# Side-chain changes in a minibinder designed against ribonuclease VapC

The target was ribonuclease VapC from Pseudomonadota, a member of a family of bacterial toxins that cleave RNA.

Target sequence: MSAVATVPNLPTGRRYLLDTNIVSHVIRAKDASLLARVAQTPMGRIAISSVSLAELEYGWQRAGRPPGLRLRIDAFVQRVDVLVWNDDVARCHGEVRAAWEARGVSLADLDMMIAAHAVAMDCILVSRDQAFGHVPDRLVLEVW

Starting design, an 83-residue minibinder: DEEEEYEEMLKEMRNLAELFEERVERLKRSGGKDEEVRREIRKIEERFFNKFLLYYSELDKSGLSLDKFDEIYKKFMKVKRRL

Predicted starting complex, target first:
């Protein structure tokens, strides 16, 4: 239970949940329009799953712990909300994954977890991966 | 002029870090209760991290030293931890 006495302004509308590939493009500043879109979106309106953070942390370790990438990841994590993949999300994941797979959806395990996270937290998933476009319902998707 | 652009980026980042520190001190003097200052702090953080991500990547690609940016980042985070 939050003990915050001075409740911060909550963003209006749904938050955006960025998939891991979008996050990588932002951190690398390889897409000017994407970076501009992130910069224009207020703090509190952009999130990533802790699953995506886990992937970024693994990538940093695998690359030999470059100090520059360390600071980029740290700064990005300060810029966005990191949403915990908790037991409520796990229950949602079981439900939506079973339903989606029964209808022929094929996603990698971690992508399935991120999609379920977006559904559980009522976020708009931001991705350029066409595989998410095959999800038949409940997932709200935008391409940035 | 590449050197002039670099110094302008540094100046901008230092100014944001200084403004952040001043606002954090003001919030602390109010006992944490000045909602307008709290909103200003959030806006300064937003600008700082946006600019840091942009400039850090540009300088990394150019091969210019990142040491001064690292120093500014570390100072900023030291102040933020006092929140």
């Amino acid at each position: 239970m939050s003990a915050v006495a001075t409740v911060p302004n909550l963003p209006t509308g749904r938050r955006y949940l960025l998939d891991t590939n979008i996050v990588s493009h932002v951190i690398r500043a390889k897409d000017a329009s994407l970076l501009a879109r992130v910069a224009q979106t207020p703090m509190g309106r952009i999130a990533i799953s802790s699953v995506s953070l886990a992937e970024l942390e693994y990538g940093w370790q695998r690359a030999g712990r470059p100090p520059g990438l360390r600071l980029r990841i740290d700064a990005f994590v300060q810029r966005v909300d990191v949403l915990v993949w908790n037991d409520d999300v796990a229950r949602c994941h079981g439900e939506v994954r079973a339903a989606w797979e029964a209808r022929g959806v094929s996603l990698a395990d971690l992508d399935m977890m991120i999609a379920a996270h977006a559904v559980a937290m009522d976020c708009i998933l931001v991705s350029r991966d066409q595989a998410f476009g095959h999800v038949p319902d409940r997932l709200v998707l935008e391409v940035w | 002029d590449e050197e002039e652009e670099y110094e302008e980026m540094l100046k901008e980042m230092r100014n944001l870090a200084e403004l952040f520190e001043e606002r954090v001190e003001r919030l602390k003097r109010s006992g944490g209760k000045d909602e307008e200052v709290r909103r200003e702090i959030r806006k300064i953080e937003e600008r700082f991290f946006n600019k840091f991500l942009l400039y850090y990547s540009e300088l990394d690609k150019s091969g210019l030293s990142l040491d001064k940016f690292d120093e500014i980042y570390k100072k900023f985070m030291k102040v933020k931890r006092r929140l």

The site was largely helical, combining hydrophobic target residues (I27, L35, L71, A75, F76) with polar and basic ones (K30, R72, Q78, R79). The starting design faced it with helices 2 and 3. All structures and binding effects were computed, not measured. Each mutant was made from and compared with the reference, the best design up to that point.

## D60->P/K61->R/D70->E/K80->E

The binder with these changes was predicted to bind far more weakly than the reference, and could not be placed reliably. Binder D60 had formed a salt bridge with target R72 and D70 had packed on target L71, while K61 and K80 were peripheral. Proline removed the bridging charge and may have distorted helix 2, although no change was isolated.

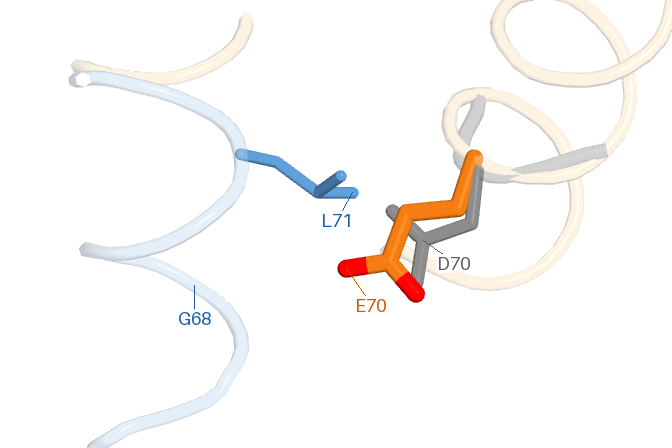
D70->E laid onto the earlier design's pose near target G68 and L71, with the old side chain gray, the new one orange and target residues blue. Only one of the repeated predictions is pictured each time, with dashes for its possible hydrogen bonds; the text goes by what most predictions agree on, which may be fewer bonds.

## L53->I

Modelling indicated that L53->I strengthened the interface, and it became the reference. In the middle of helix 2, leucine had packed against target R72, A75 and F76, whereas isoleucine retained only A75. The contacts did not explain the gain.

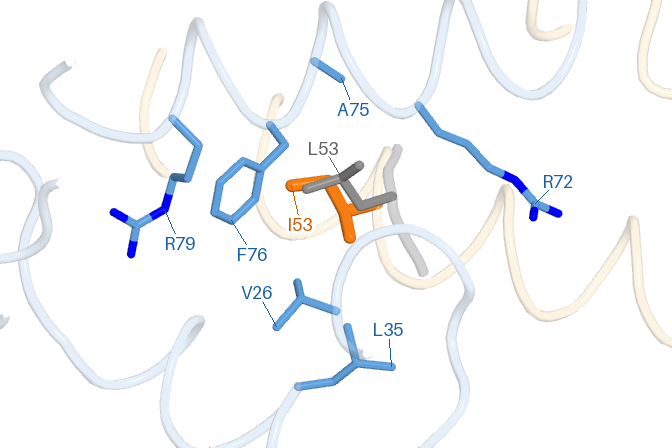
L53->I among target V26, L35, R72, A75, F76 and R79.

## E45->R/Y56->F/D60->E/D70->N

Taken together, these changes were predicted to disfavor binding. Binder R45 packed on target M43, F56 added target G68 to the tyrosine's contacts, and N70 stayed on target L71. E60 kept the salt bridge to target R72 but no longer packed against it, and binder I53 lost target A75. These packing losses may have outweighed the additions.

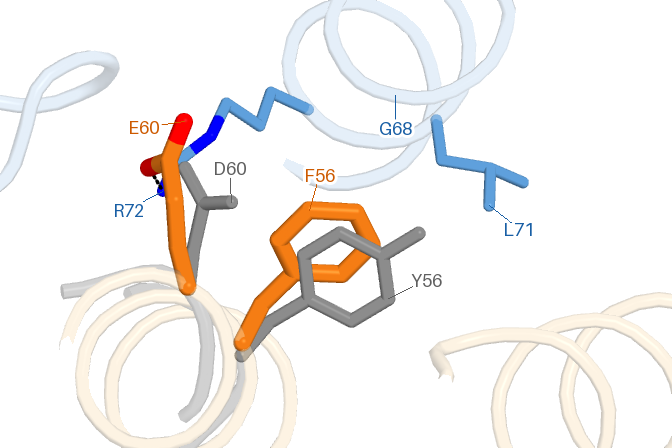
Y56->F and D60->E beside target G68, L71 and R72.

## F52->M/D70->P/M77->L

The computed outcome was a strongly destabilized complex. Binder M52 reached target L71 as well as A75, and L77 stayed on target Q78. However, P70 gave up aspartate's contact with target L71, and I53 lost target A75. A proline in helix 3 was a plausible but unproven cause.

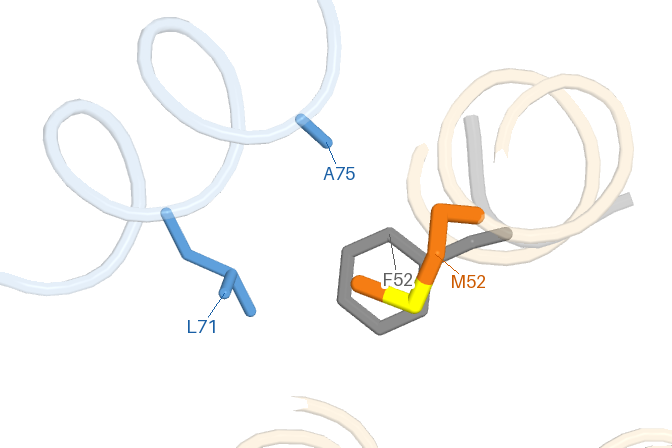
F52->M beside target L71 and A75.

## E46->I

E46->I appeared to impair predicted binding severely, leaving no dependable pose. In helix 2, glutamate had packed on target P42 and M43 and hydrogen-bonded to the M43 backbone. A bulky, β-branched side chain may have fitted poorly against this target loop.

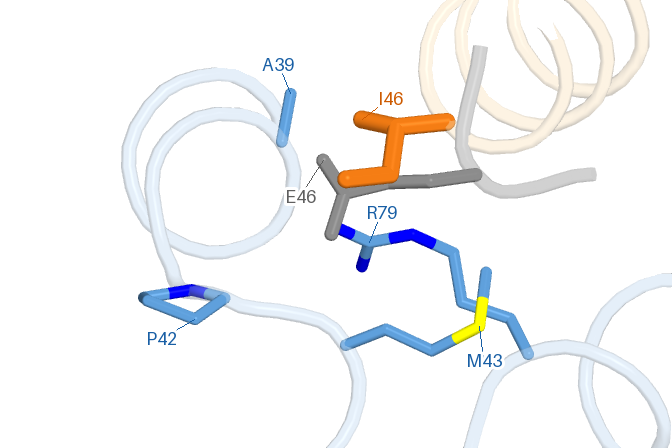
E46->I near target A39, P42, M43 and R79.

## F52->Y

The binder with F52->Y was a far weaker predicted hit than the reference. Both rings packed on target A75, so the contacts offered no explanation. The added hydroxyl may have been costly to bury on this nonpolar patch.

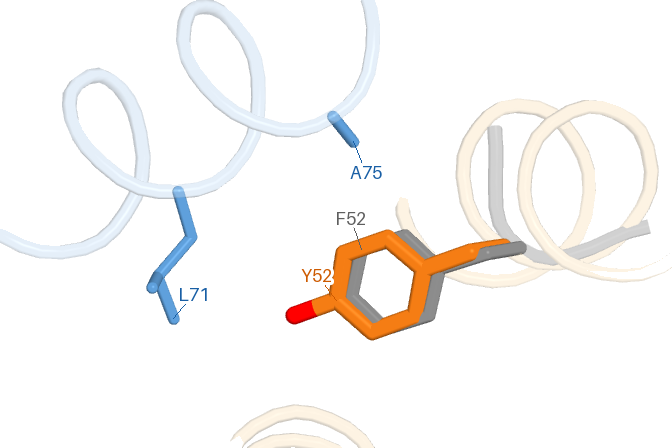
F52->Y beside target L71 and A75.

## N50->P

In the model, N50->P greatly weakened the interface, and the binder's placement became uncertain. Asparagine had packed on target A39 and R79, hydrogen-bonding to the former's backbone and to the latter. Proline could not donate such bonds and probably disrupted the middle of helix 2.

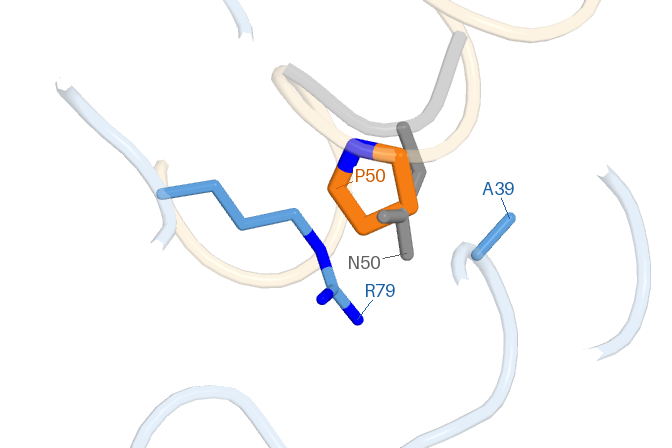
N50->P near target A39 and R79.

## M77->Q

On its own, M77->Q was predicted to disfavor binding strongly, and no reliable complex emerged. The helix 3 methionine had packed on target Q78. Glutamine is similar in length but polar, which suggested that hydrophobic character mattered here.

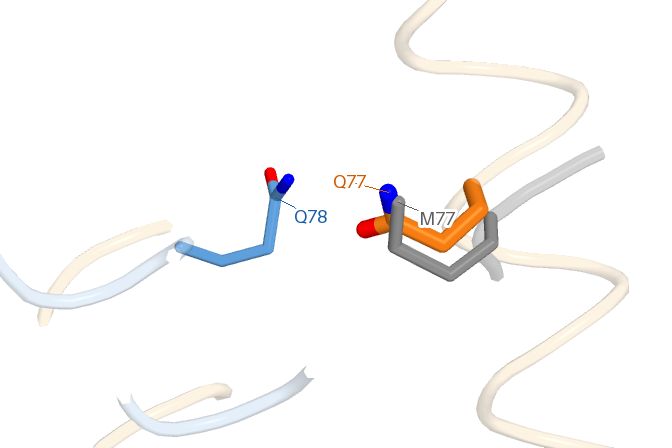
M77->Q beside target Q78.

## F49->Y

The modelled outcome of F49->Y was a less stable complex. Phenylalanine had rested on target A75, Q78 and R79, whereas tyrosine exchanged A75 for M43. The hydroxyl may have drawn the ring away from the nonpolar center of the site.

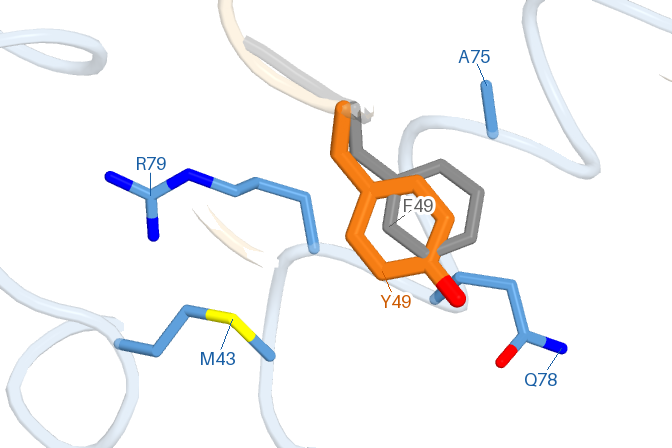
F49->Y among target M43, A75, Q78 and R79.

## E46->G

E46->G appeared to improve predicted binding and was carried forward. Glycine gave up glutamate's packing and hydrogen bond, only grazing target M43 and R79. Binder N50 also lost its bond to the target A39 backbone, and D70 left target L71. The contacts did not account for the gain, but the contrast with isoleucine suggested that this position benefited from less bulk.

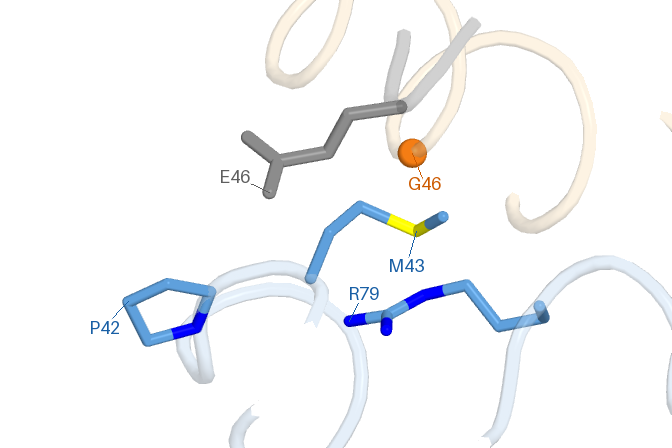
E46->G near target P42, M43 and R79.

## E35->D/R42->Y/Y73->R

This mutant was predicted to bind far more weakly and had no trustworthy pose. Binder E35 had made no steady target contact, R42 had packed on target M43, and Y73 had covered target L71 and A75. Placing a charge on that hydrophobic patch was one possible cause.

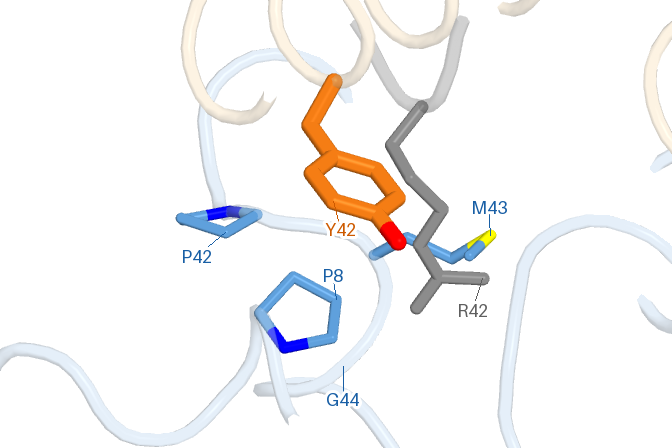
R42->Y near target P8, P42, M43 and G44.

## R39->Q/Y56->V/Y73->F

The model indicated a stronger interface, and this mutant became the reference. Binder position 39 remained out of steady contact. V56 kept tyrosine's contacts with target G68, L71 and R72, while F73 packed on target D74 and A75 instead of L71 and A75. Binder L66 and D70 gained contact with target L71, although N50 stopped packing on target R79. Smaller side chains may have let helix 3 settle closer.

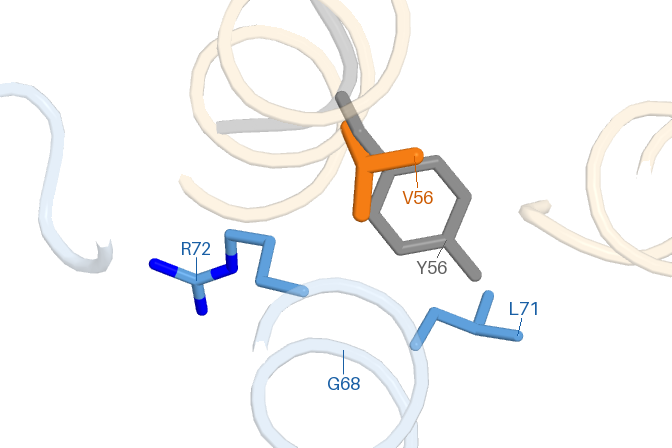
Y56->V beside target G68, L71 and R72.

## S30->L

By itself, S30->L was approximately neutral for predicted binding and was not retained. Neither serine nor leucine at this helix 1 position made steady contact with the target.

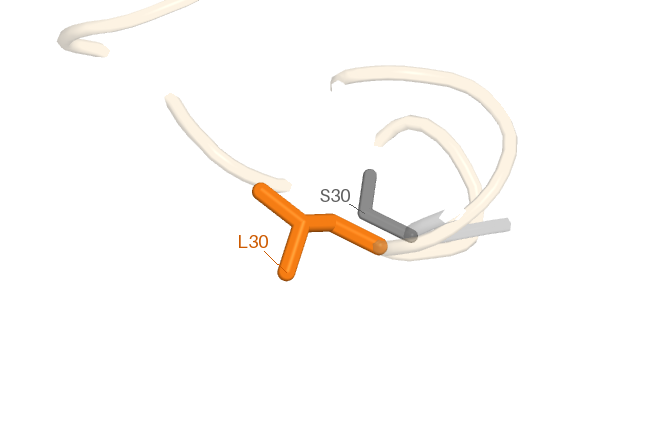
S30->L, with no target residue close enough to be drawn.

## F52->R/D60->G/D70->P/M77->E

The predicted result was severe destabilization, with no well-defined pose. Binder F52 and D70 had packed on target L71, F52 also on A75, and M77 on Q78, while D60 had paired with target R72. The mutant charged two hydrophobic positions, removed the salt bridge and introduced two helix-breaking residues, any of which could have contributed.

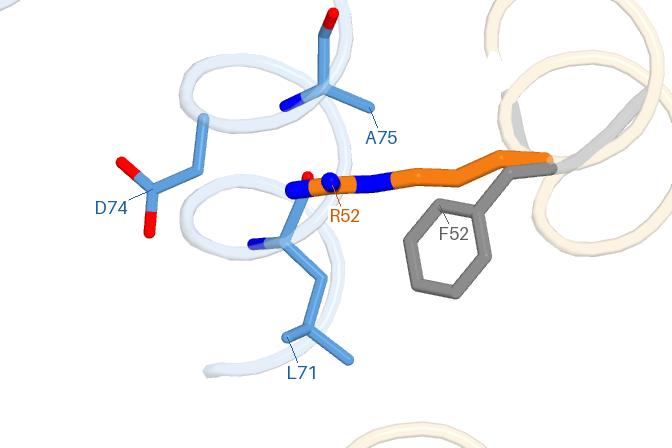
F52->R laid onto the earlier design's pose near target L71, D74 and A75.

## R42->D/I53->A/F73->L

These changes appeared to impair predicted binding greatly, and the pose shifted. Binder D42 kept arginine's packing on target M43 and added P42, a backbone hydrogen bond and a salt bridge with target R79. L73 retained phenylalanine's contacts. In that reference, I53 had packed on target I27, A75 and F76, but A53 reached only L35, and binder N50 lost its bond to R79. The new polar contacts probably could not offset the thinner central packing.

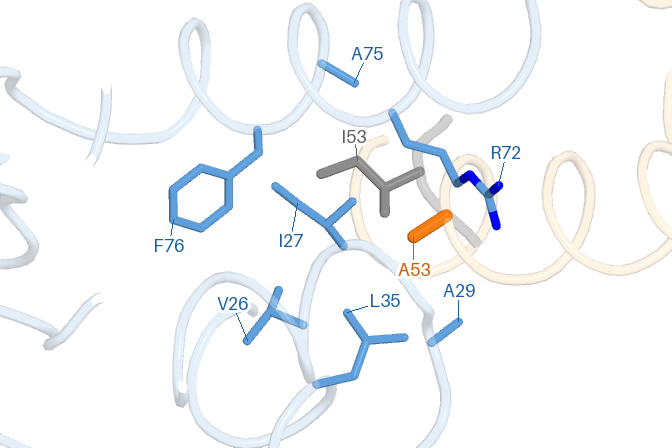
I53->A among target V26, I27, A29, L35, R72, A75 and F76.

## N50->Y/L66->M/K80->I

This mutant was a weaker predicted hit, again with a shifted pose. Binder Y50 lacked asparagine's hydrogen bond to target R79 and packed on target L35, A36 and A39. M66 added target G68 to L71, and I80 lost lysine's marginal contact with target Q78. Binder E45 gained a salt bridge to R79, but I53 left A75 and F49 left Q78. The large ring at position 50 may have displaced helix 2.

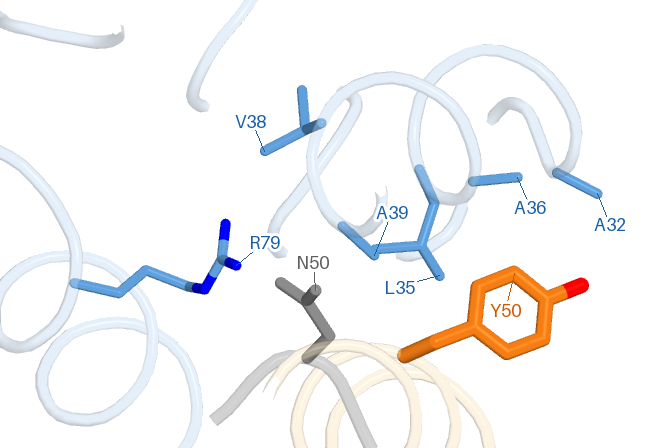
N50->Y near target A32, L35, A36, V38, A39 and R79.

## E8->A/R47->T/F49->L/K61->D

Modelling indicated a stronger interface, and these changes were kept. Binder positions 8 and 47 made no steady target contact before or after, and L49 preserved phenylalanine's packing on target A75, Q78 and R79. K61 had only brushed target R28 and A29, whereas D61 formed a salt bridge with target K30. Binder I53 gained target R72, and N50 lost target A39. The charge reversal plausibly suited this basic edge, but it was not tested alone.

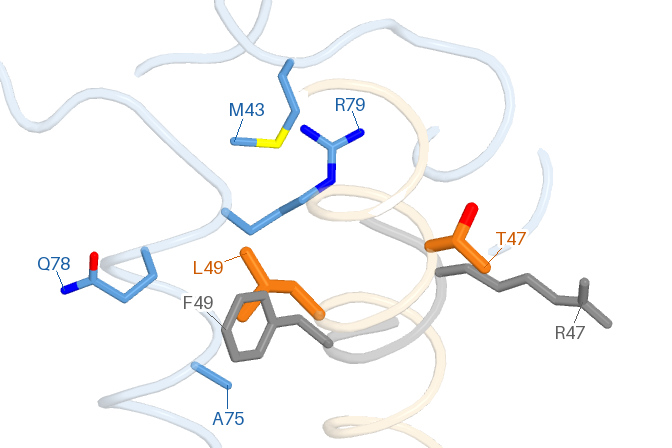
F49->L and R47->T near target M43, A75, Q78 and R79.

## Final design and preferences of the site

The best design carried E8->A/R39->Q/E46->G/R47->T/F49->L/L53->I/Y56->V/K61->D/Y73->F. It was predicted to bind far better than the starting design, with a confidently modelled interface.

Final sequence: DEEEEYEAMLKEMRNLAELFEERVERLKRSGGKDEEVRQEIRKIEGTFLNKFILYVSELDDSGLSLDKFDEIFKKFMKVKRRL

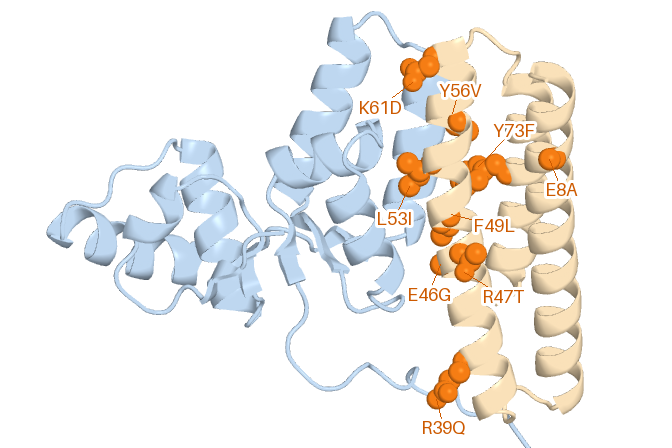
The final complex, with the target pale blue, the binder pale orange and side chains that differ from the start as orange spheres.

The predictions favored a hydrophobic center, with binder L49, F52, I53, V56 and F73 covering the target helix around L71 and A75, flanked by L66 on target L71 and M77 on target Q78. Around it, they favored acidic binder residues at 60 and 61, paired with target R72 and K30, and N50 hydrogen-bonded to target R79. Single changes supported isoleucine at binder position 53 and glycine at 46, whereas the other retained changes were supported only in combination.

The predictions disfavored tyrosine at binder positions 49 and 52, glutamine at 77, isoleucine at 46 and proline at 50. Mutants with other prolines in the interface helices, charges at 52, 73 or 77, alanine at 53 or tyrosine at 50 also fared worse, although each carried additional changes.